The binder, a nanobody, covers a patch of the circadian clock protein KaiB from Gemmatimonadota made up of one helix face, a neighboring strand and adjoining loops. All structures and binding outcomes here are computed predictions, not measurements.

Target: MDALHLTLYVAGDTPRSRQAMANLERICVEHFGGRAKCATVDVLLDPEVADTERILTTPTLIRESPTPRRRVTGDLSDAQRVLAALGFSPYPSPQNP

Starting binder: QVQLVESGGGSVQAGGSLRLSCAASGYTHTLLALGWFRQAPGKEREGVAALGKMVGRTYYADSVKGRFTVSLDNAKNTVYLQMNSLKPEDTALYYCAATNYIGGDPLLPGNYDYWGQGTQVTVSA

Predicted structure:
Amino acid sequence: MDALHLTLYVAGDTPRSRQAMANLERICVEHFGGRAKCATVDVLLDPEVADTERILTTPTLIRESPTPRRRVTGDLSDAQRVLAALGFSPYPSPQNP
Amino acid sequence: QVQLVESGGGSVQAGGSLRLSCAASGYTHTLLALGWFRQAPGKEREGVAALGKMVGRTYYADSVKGRFTVSLDNAKNTVYLQMNSLKPEDTALYYCAATNYIGGDPLLPGNYDYWGQGTQVTVSA
Repeated sequence: MDALHLTLYVAGDTPRSRQAMANLERICVEHFGGRAKCATVDVLLDPEVADTERILTTPTLIRESPTPRRRVTGDLSDAQRVLAALGFSPYPSPQNP
Repeated sequence: QVQLVESGGGSVQAGGSLRLSCAASGYTHTLLALGWFRQAPGKEREGVAALGKMVGRTYYADSVKGRFTVSLDNAKNTVYLQMNSLKPEDTALYYCAATNYIGGDPLLPGNYDYWGQGTQVTVSA
């Protein structure tokens, strides 16, 4: 896997934003083991970025690289669903002979 | 924009303890990580301890594990470094740092966007 960059777009300091940010931290640490760069942007602080990136709802998580870009919306509470939407396989199933 | 203000530095004999504080203000809600760094005379700045802001997973340099504890008071936006069993080699200027990123090595200075001015810690033999 080439360099992996994720960006989480939130709107303001709300419980929904905090939940999405906590879930992002868990995914970046637990699934990617620190090999991904994950960042947060508040669209209320930078409204032009919402228009340029076509952020219609928040929270939205975008895989910036590798290409093609993919996105998923919501608070990211279901990590397996988030990973699938971004084009990642879950960890391999346990190998039981 | 985020501002970081350190306090709590000073002089102590080896074996002693100090607690550093770093108050964060400004647009802090998008921060994902905070950390403590230090620079001794003639050395490069190095990571000491860091934590993820939302979940609180902690990271420590091998040289301080078991002696230093990093923690966060979310209500006050203040990160602490409790330094116990201090040694002369811990003498350094200690910096607080923060970033909107997580990933990579959380103890690398280059991964941090915001920096305090530093507070001096001196440990005498």

Numbering runs sequentially along each chain, without an antibody scheme. Each variant is built on the incumbent, the best design so far, and compared with it. Mutated residues belong to the binder, and the residues they contact belong to the target.

Q: Arg57 rests on Val29, and Ile102 on Glu25 and Cys28. After arginine 57 to tyrosine and isoleucine 102 to lysine, does predicted binding go down?

A: Yes, it goes down. Tyr57 gains a hydrogen bond to Glu30, but Lys102 keeps only a backbone bond to Cys38. Losing isoleucine's branched, nonpolar packing may outweigh the gain.

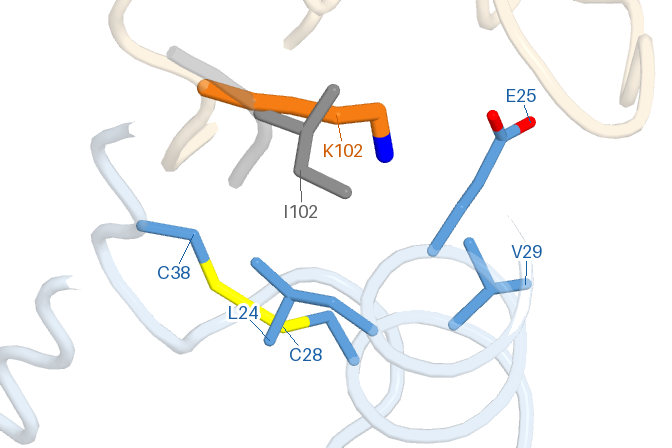
Isoleucine 102 to lysine near Glu25, Cys28 and Cys38, with the old side chain gray, the new one orange and target residues blue. These views use one predicted model apiece and draw its polar contacts as dashes; some don't hold up in repeat predictions, and the text doesn't count them.

Q: Lys53 grazes Glu25, and Tyr101 lies against Ala39. Do lysine 53 to arginine and tyrosine 101 to threonine improve predicted binding?

A: Yes, and this variant becomes the incumbent. Arg53 remains peripheral, while Thr101 meets Lys37. Threonine may suit pairing with the target's strand, though either mutation could be responsible.

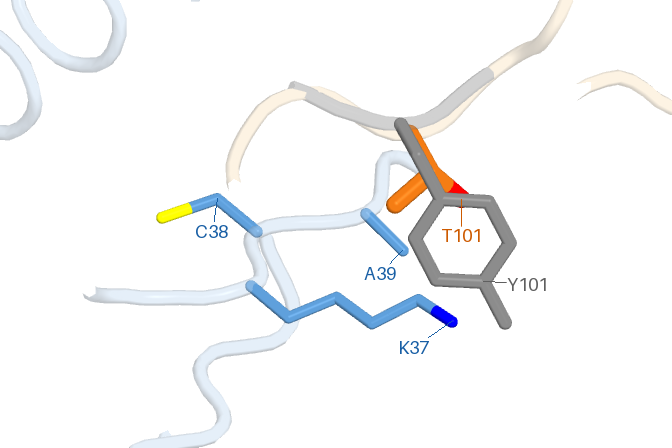
Tyrosine 101 to threonine beside Lys37 and Ala39.

Q: His29 touches Asp13 and hydrogen-bonds to Asp42, while Thr30 contacts Thr40. Against the incumbent, do histidine 29 to phenylalanine and threonine 30 to glutamine improve predicted binding?

A: No, it declines. Phe29 leaves Asp42 for a stretch from Val10 to Met21, and Gln30 bonds to Asp42's backbone. The larger residues may shift the loop, and the binder's Arg53 now lies near the like-charged Arg18.

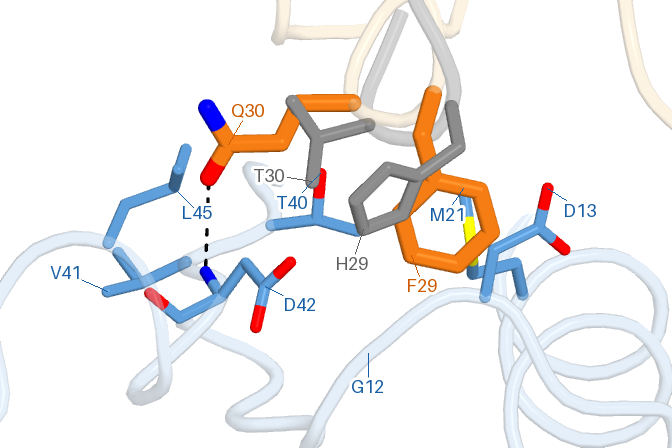
Histidine 29 to phenylalanine and threonine 30 to glutamine near Asp13, Thr40 and Asp42.

Q: Leu32 covers Met21, Ala39 and Thr40; Val55 meets Ala22, Glu25 and Arg26; Gly104 bonds to Gly34's backbone. After leucine 32 to serine, valine 55 to tyrosine and glycine 104 to asparagine, does predicted binding fall?

A: Yes, sharply. Tyr55 reaches Glu30 but leaves Ala22, Asn104 adds Arg35, and Ser32 hardly reaches the target. Lost nonpolar packing is a likely cause.

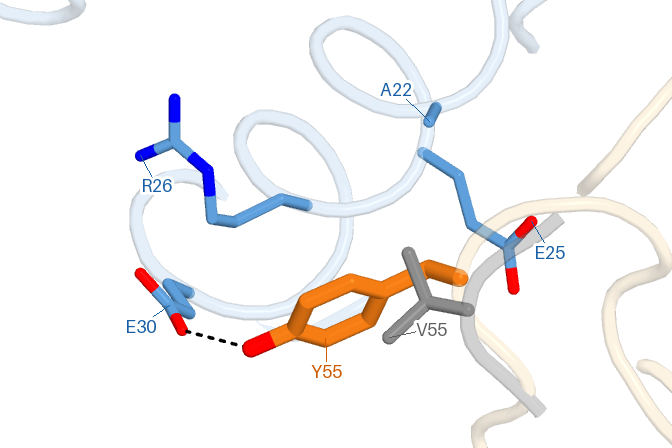
Valine 55 to tyrosine near Ala22, Arg26 and Glu30.

Q: Tyr27 leans on Leu45, and Asn100 bonds to Thr40's backbone through both main chain and side chain. Do tyrosine 27 to phenylalanine and asparagine 100 to tyrosine improve predicted binding?

A: No, they make it far worse, and the binder cannot be placed reliably. A bulky ring replacing asparagine's amide may disrupt the strand pairing.

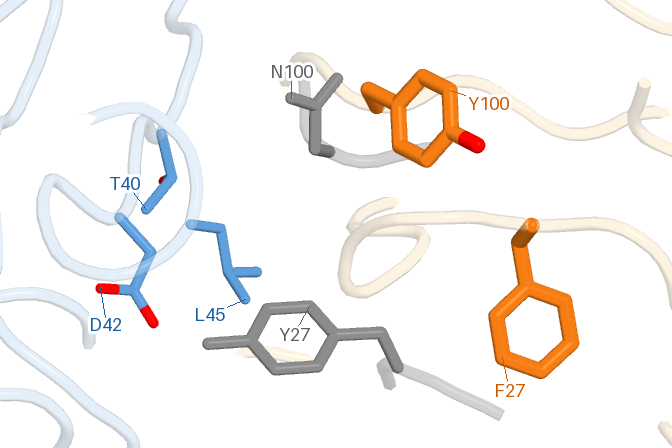
Asparagine 100 to tyrosine and tyrosine 27 to phenylalanine near Thr40 and Leu45.

Q: Tyr59 brushes Val29, and Gly103 skims Gly34, Ala36 and Lys37. Compared with the incumbent, do tyrosine 59 to phenylalanine and glycine 103 to leucine improve predicted binding?

A: No, it declines steeply. Phe59 has no lasting contact, and Leu103 settles against Lys37. These small contact changes do not explain the drop.

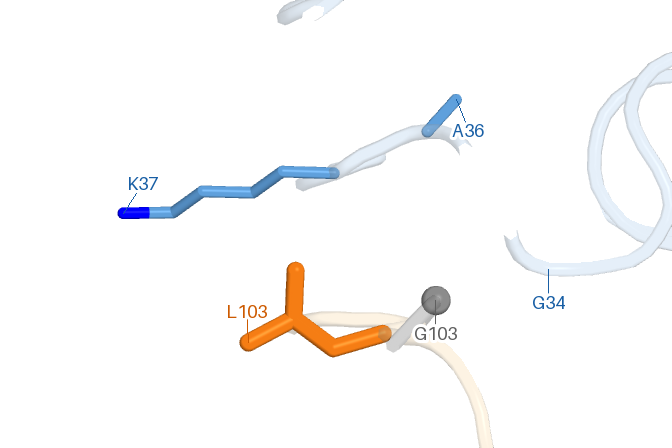
Glycine 103 to leucine near Gly34 and Lys37.

Q: His29 bonds to Asp42, Ala33 has no regular partner, and Met54 covers Arg18, Met21 and Ala22. After histidine 29 to phenylalanine, alanine 33 to methionine and methionine 54 to leucine, does predicted binding drop?

A: Yes, a long way. Phe29 again trades Asp42 for Gly12 and Met21, Leu54 loses Arg18, and Met33 stays off the target. The binder's Leu32 also loses Ala39, suggesting that the ring displaces its loop.

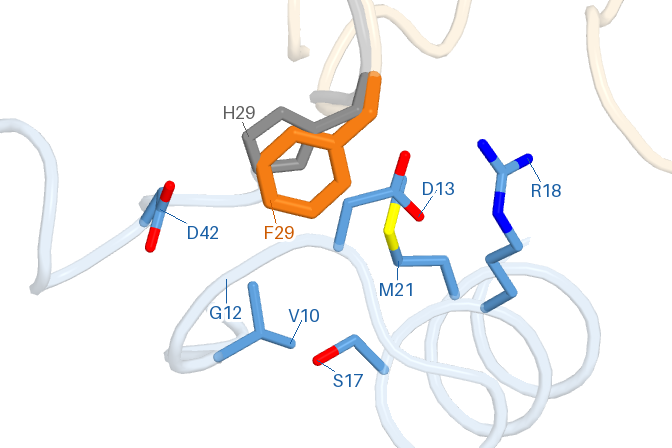
Histidine 29 to phenylalanine near Asp13, Met21 and Asp42.

Q: His29 meets Asp13 and Asp42, Met54 sits on the helix, and Thr101 touches Lys37. Do histidine 29 to arginine, methionine 54 to phenylalanine and threonine 101 to tyrosine improve predicted binding?

A: No, they make it much worse. Arg29 forms a salt bridge with Asp42, but Phe54 loses Arg18 and Tyr101 swaps Lys37 for Ala39. The added bulk may fit poorly.

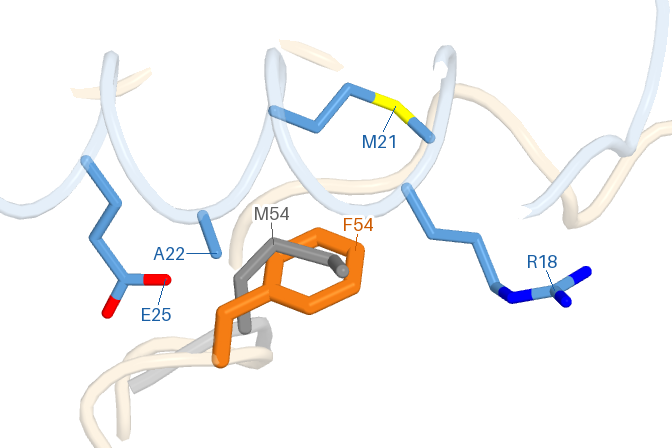
Methionine 54 to phenylalanine near Arg18, Met21 and Ala22.

Q: Tyr27 contacts Leu45, Gly56 grazes Glu25, and Arg57 rests on Val29. Against the incumbent, do tyrosine 27 to valine, glycine 56 to asparagine and arginine 57 to valine improve predicted binding?

A: No, it is on a par, so the incumbent stays. All three new residues touch the target only lightly, suggesting that the old contacts contribute little or that the effects cancel.

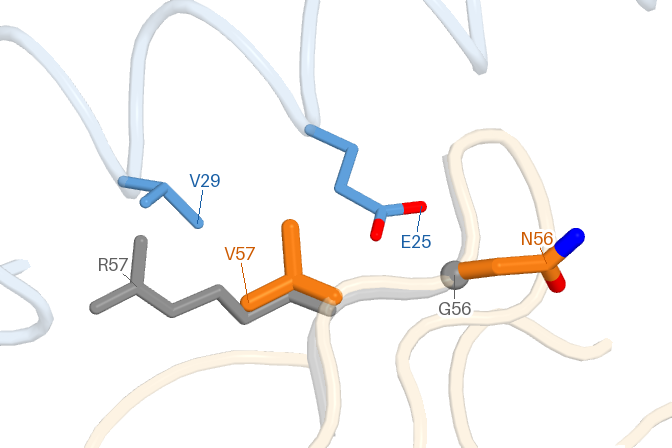
Arginine 57 to valine and glycine 56 to asparagine near Glu25 and Val29.

Q: Thr30 meets Thr40, Val55 lies along the helix, and Gly103 skims Lys37. After threonine 30 to isoleucine, valine 55 to glycine and glycine 103 to aspartate, does predicted binding go down?

A: Yes, severely, and no dependable binding arrangement emerges. Removing valine's side chain could cost helix packing, but all three loops change at once.

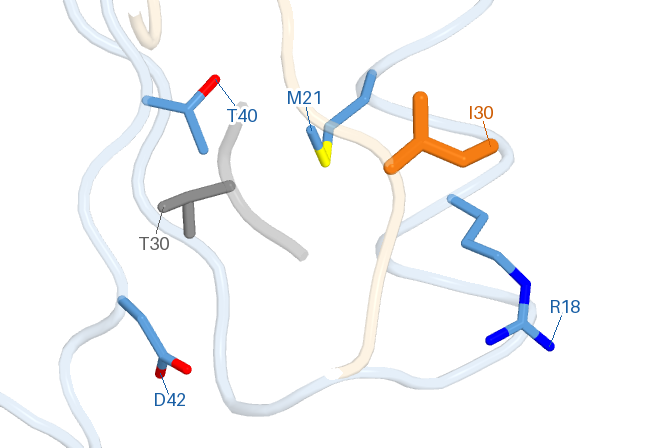
Threonine 30 to isoleucine near Thr40 and Asp42, with the variant laid onto the earlier design's pose.

Q: Gly56 and Asn111 lightly touch Glu25 and Lys37, respectively. Do glycine 56 to proline and asparagine 111 to aspartate improve predicted binding?

A: No, they make it far worse, despite new salt bridges from Asp111 to Lys37 and from the binder's Arg57 to Glu30. Pro56 loses contact; being rigid and unable to donate a backbone hydrogen bond, it may disturb the loop around Glu25.

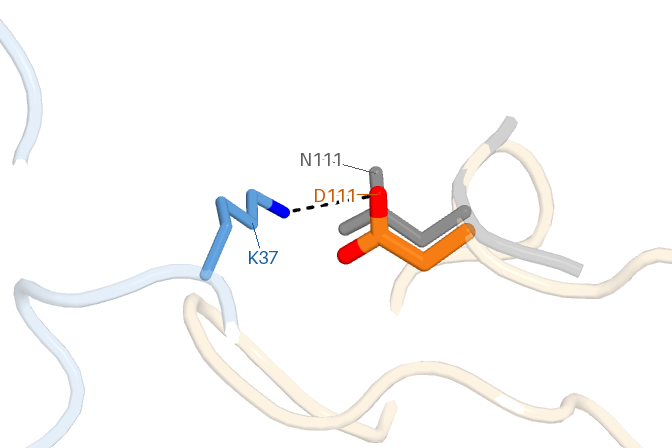
Asparagine 111 to aspartate beside Lys37.

Q: Arg57 rests on Val29, and Gly103 skims Gly34, Ala36 and Lys37. Compared with the incumbent, do arginine 57 to tyrosine and glycine 103 to glutamate improve predicted binding?

A: Yes, it improves, giving a new incumbent. Tyr57 spreads over Glu25, Arg26, Val29 and Glu30, hydrogen-bonding to the last, while Glu103 lies against the oppositely charged Lys37. Both may help, and Tyr57's presence here casts further suspicion on Lys102 in the first variant.

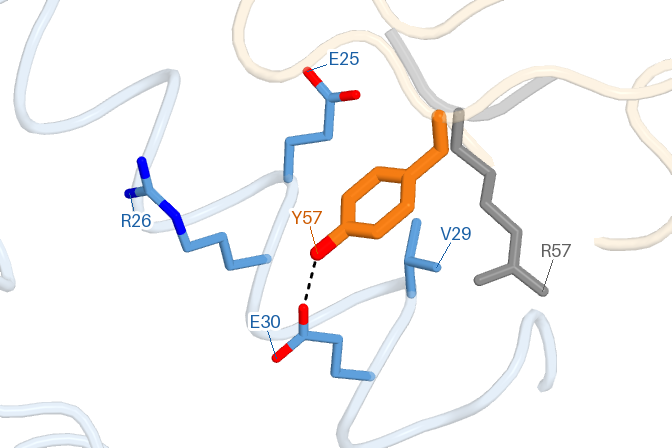
Arginine 57 to tyrosine near Glu25, Arg26, Val29 and Glu30.

Q: Leu31 just reaches Met21, and Arg53 just reaches Glu25. After leucine 31 to valine and arginine 53 to tyrosine, does predicted binding fall?

A: Yes, it falls. Both contacts stay faint, but the binder's Asn100 loses its side-chain bond to Thr40, so the effect may be indirect.

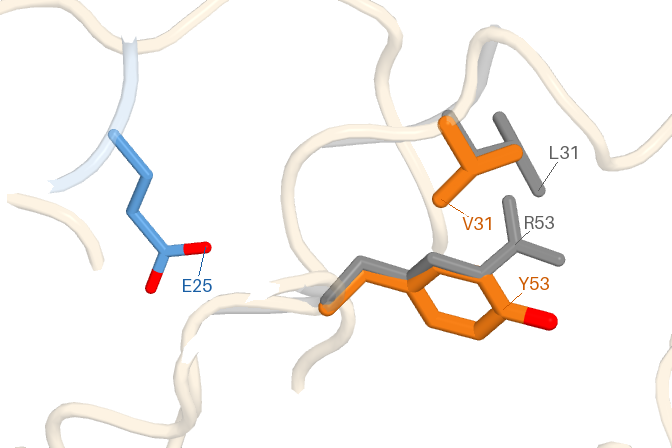
Arginine 53 to tyrosine and leucine 31 to valine, with Glu25 shown.

Q: Tyr27 leans on Leu45, and Arg53 grazes Glu25. Do tyrosine 27 to phenylalanine and arginine 53 to histidine improve predicted binding?

A: No, they make it worse, although the contacts are unchanged. This variant and the previous one both remove a positive charge near Glu25, a possible shared cause.

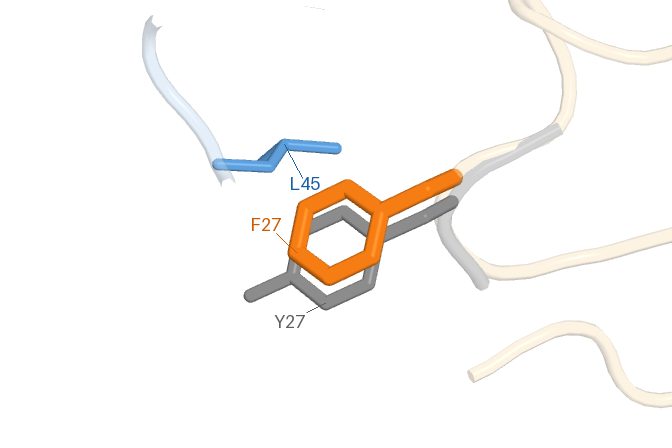
Tyrosine 27 to phenylalanine beside Leu45.

Q: His29 meets Asp13 and Asp42, Ala33 is off the interface, and Met54 covers Arg18, Met21 and Ala22. Against the incumbent, do histidine 29 to serine, alanine 33 to methionine and methionine 54 to leucine improve predicted binding?

A: Yes, it improves, and all three are carried forward. Ser29 keeps Asp13 without bonding to Asp42, Leu54 retains the helix contacts, Met33 stays clear, and the binder's Thr30 gains Val41. Met33 and Leu54 fared badly alongside Phe29, so a small residue at 29 may let the loop settle, though the incumbent has also changed since then.

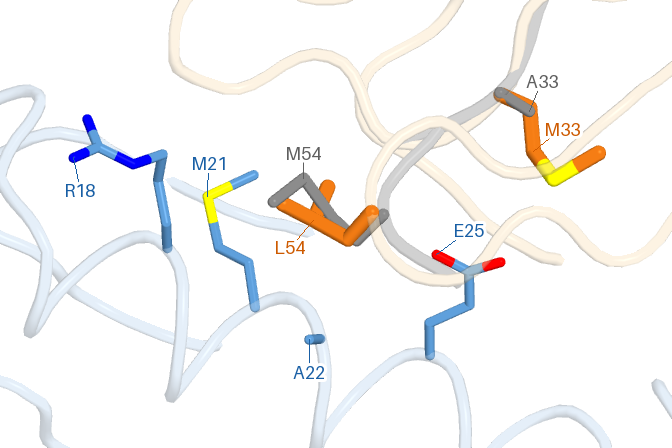
Methionine 54 to leucine and alanine 33 to methionine, with Arg18, Met21 and Ala22 shown.

Q: Leu54 and Tyr57 cover the helix from Arg18 to Glu30, and Thr101 touches Lys37. After leucine 54 to phenylalanine, tyrosine 57 to threonine and threonine 101 to tyrosine, does predicted binding drop?

A: Yes, it drops. Phe54 keeps its partners and Tyr101 adds Ala39, but Thr57 loses Arg26 and Glu30. The binder's Leu32 and Val55 also shed contacts, suggesting a looser fit.

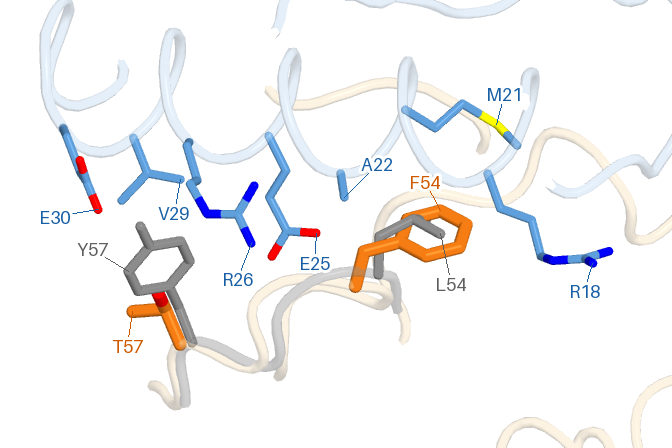
Leucine 54 to phenylalanine and tyrosine 57 to threonine along the helix from Arg18 to Glu30.

The best design combines Ser29, Met33, Arg53, Leu54, Tyr57, Thr101 and Glu103. It has a confidently modelled interface and is predicted to bind far better than the starting nanobody.

Final binder: QVQLVESGGGSVQAGGSLRLSCAASGYTSTLLMLGWFRQAPGKEREGVAALGRLVGYTYYADSVKGRFTVSLDNAKNTVYLQMNSLKPEDTALYYCAATNTIEGDPLLPGNYDYWGQGTQVTVSA

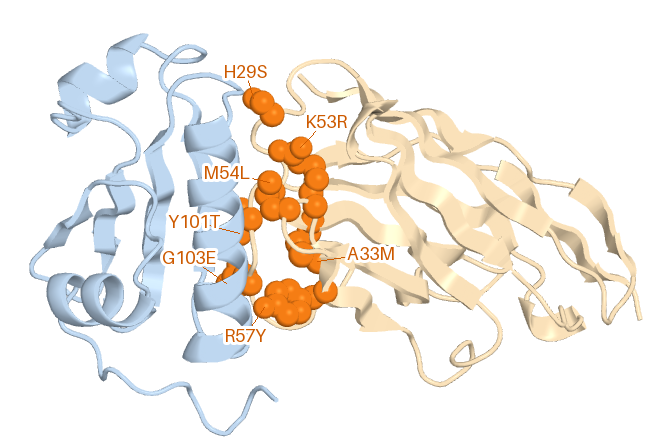
The final complex, with the target pale blue, the binder pale orange and side chains that differ from the start as orange spheres.

Because the mutations come in groups, individual preferences remain inferences. Along the target's helix, the predictions favor aliphatic side chains at binder positions 32, 54, 55 and 102, with backbone bonds from 54 through 56 to Glu25. They also favor Tyr57 over Val29 and Glu30, and Arg53 near Glu25.

Along the target's strand and adjoining loop, they favor backbone pairing of binder Asn100, Ile102 and Gly104 with Thr40, Cys38 and Gly34, plus Thr101 and Glu103 beside Lys37. A small Ser29 by Asp13 and Thr30 on the strand complete the fit.

The predictions argue against large side chains at binder positions 29 and 100, rings at 54 and 101, proline at 56, and stripping the nonpolar packing from 32, 55 or 102. An added salt bridge is no assurance of better predicted binding.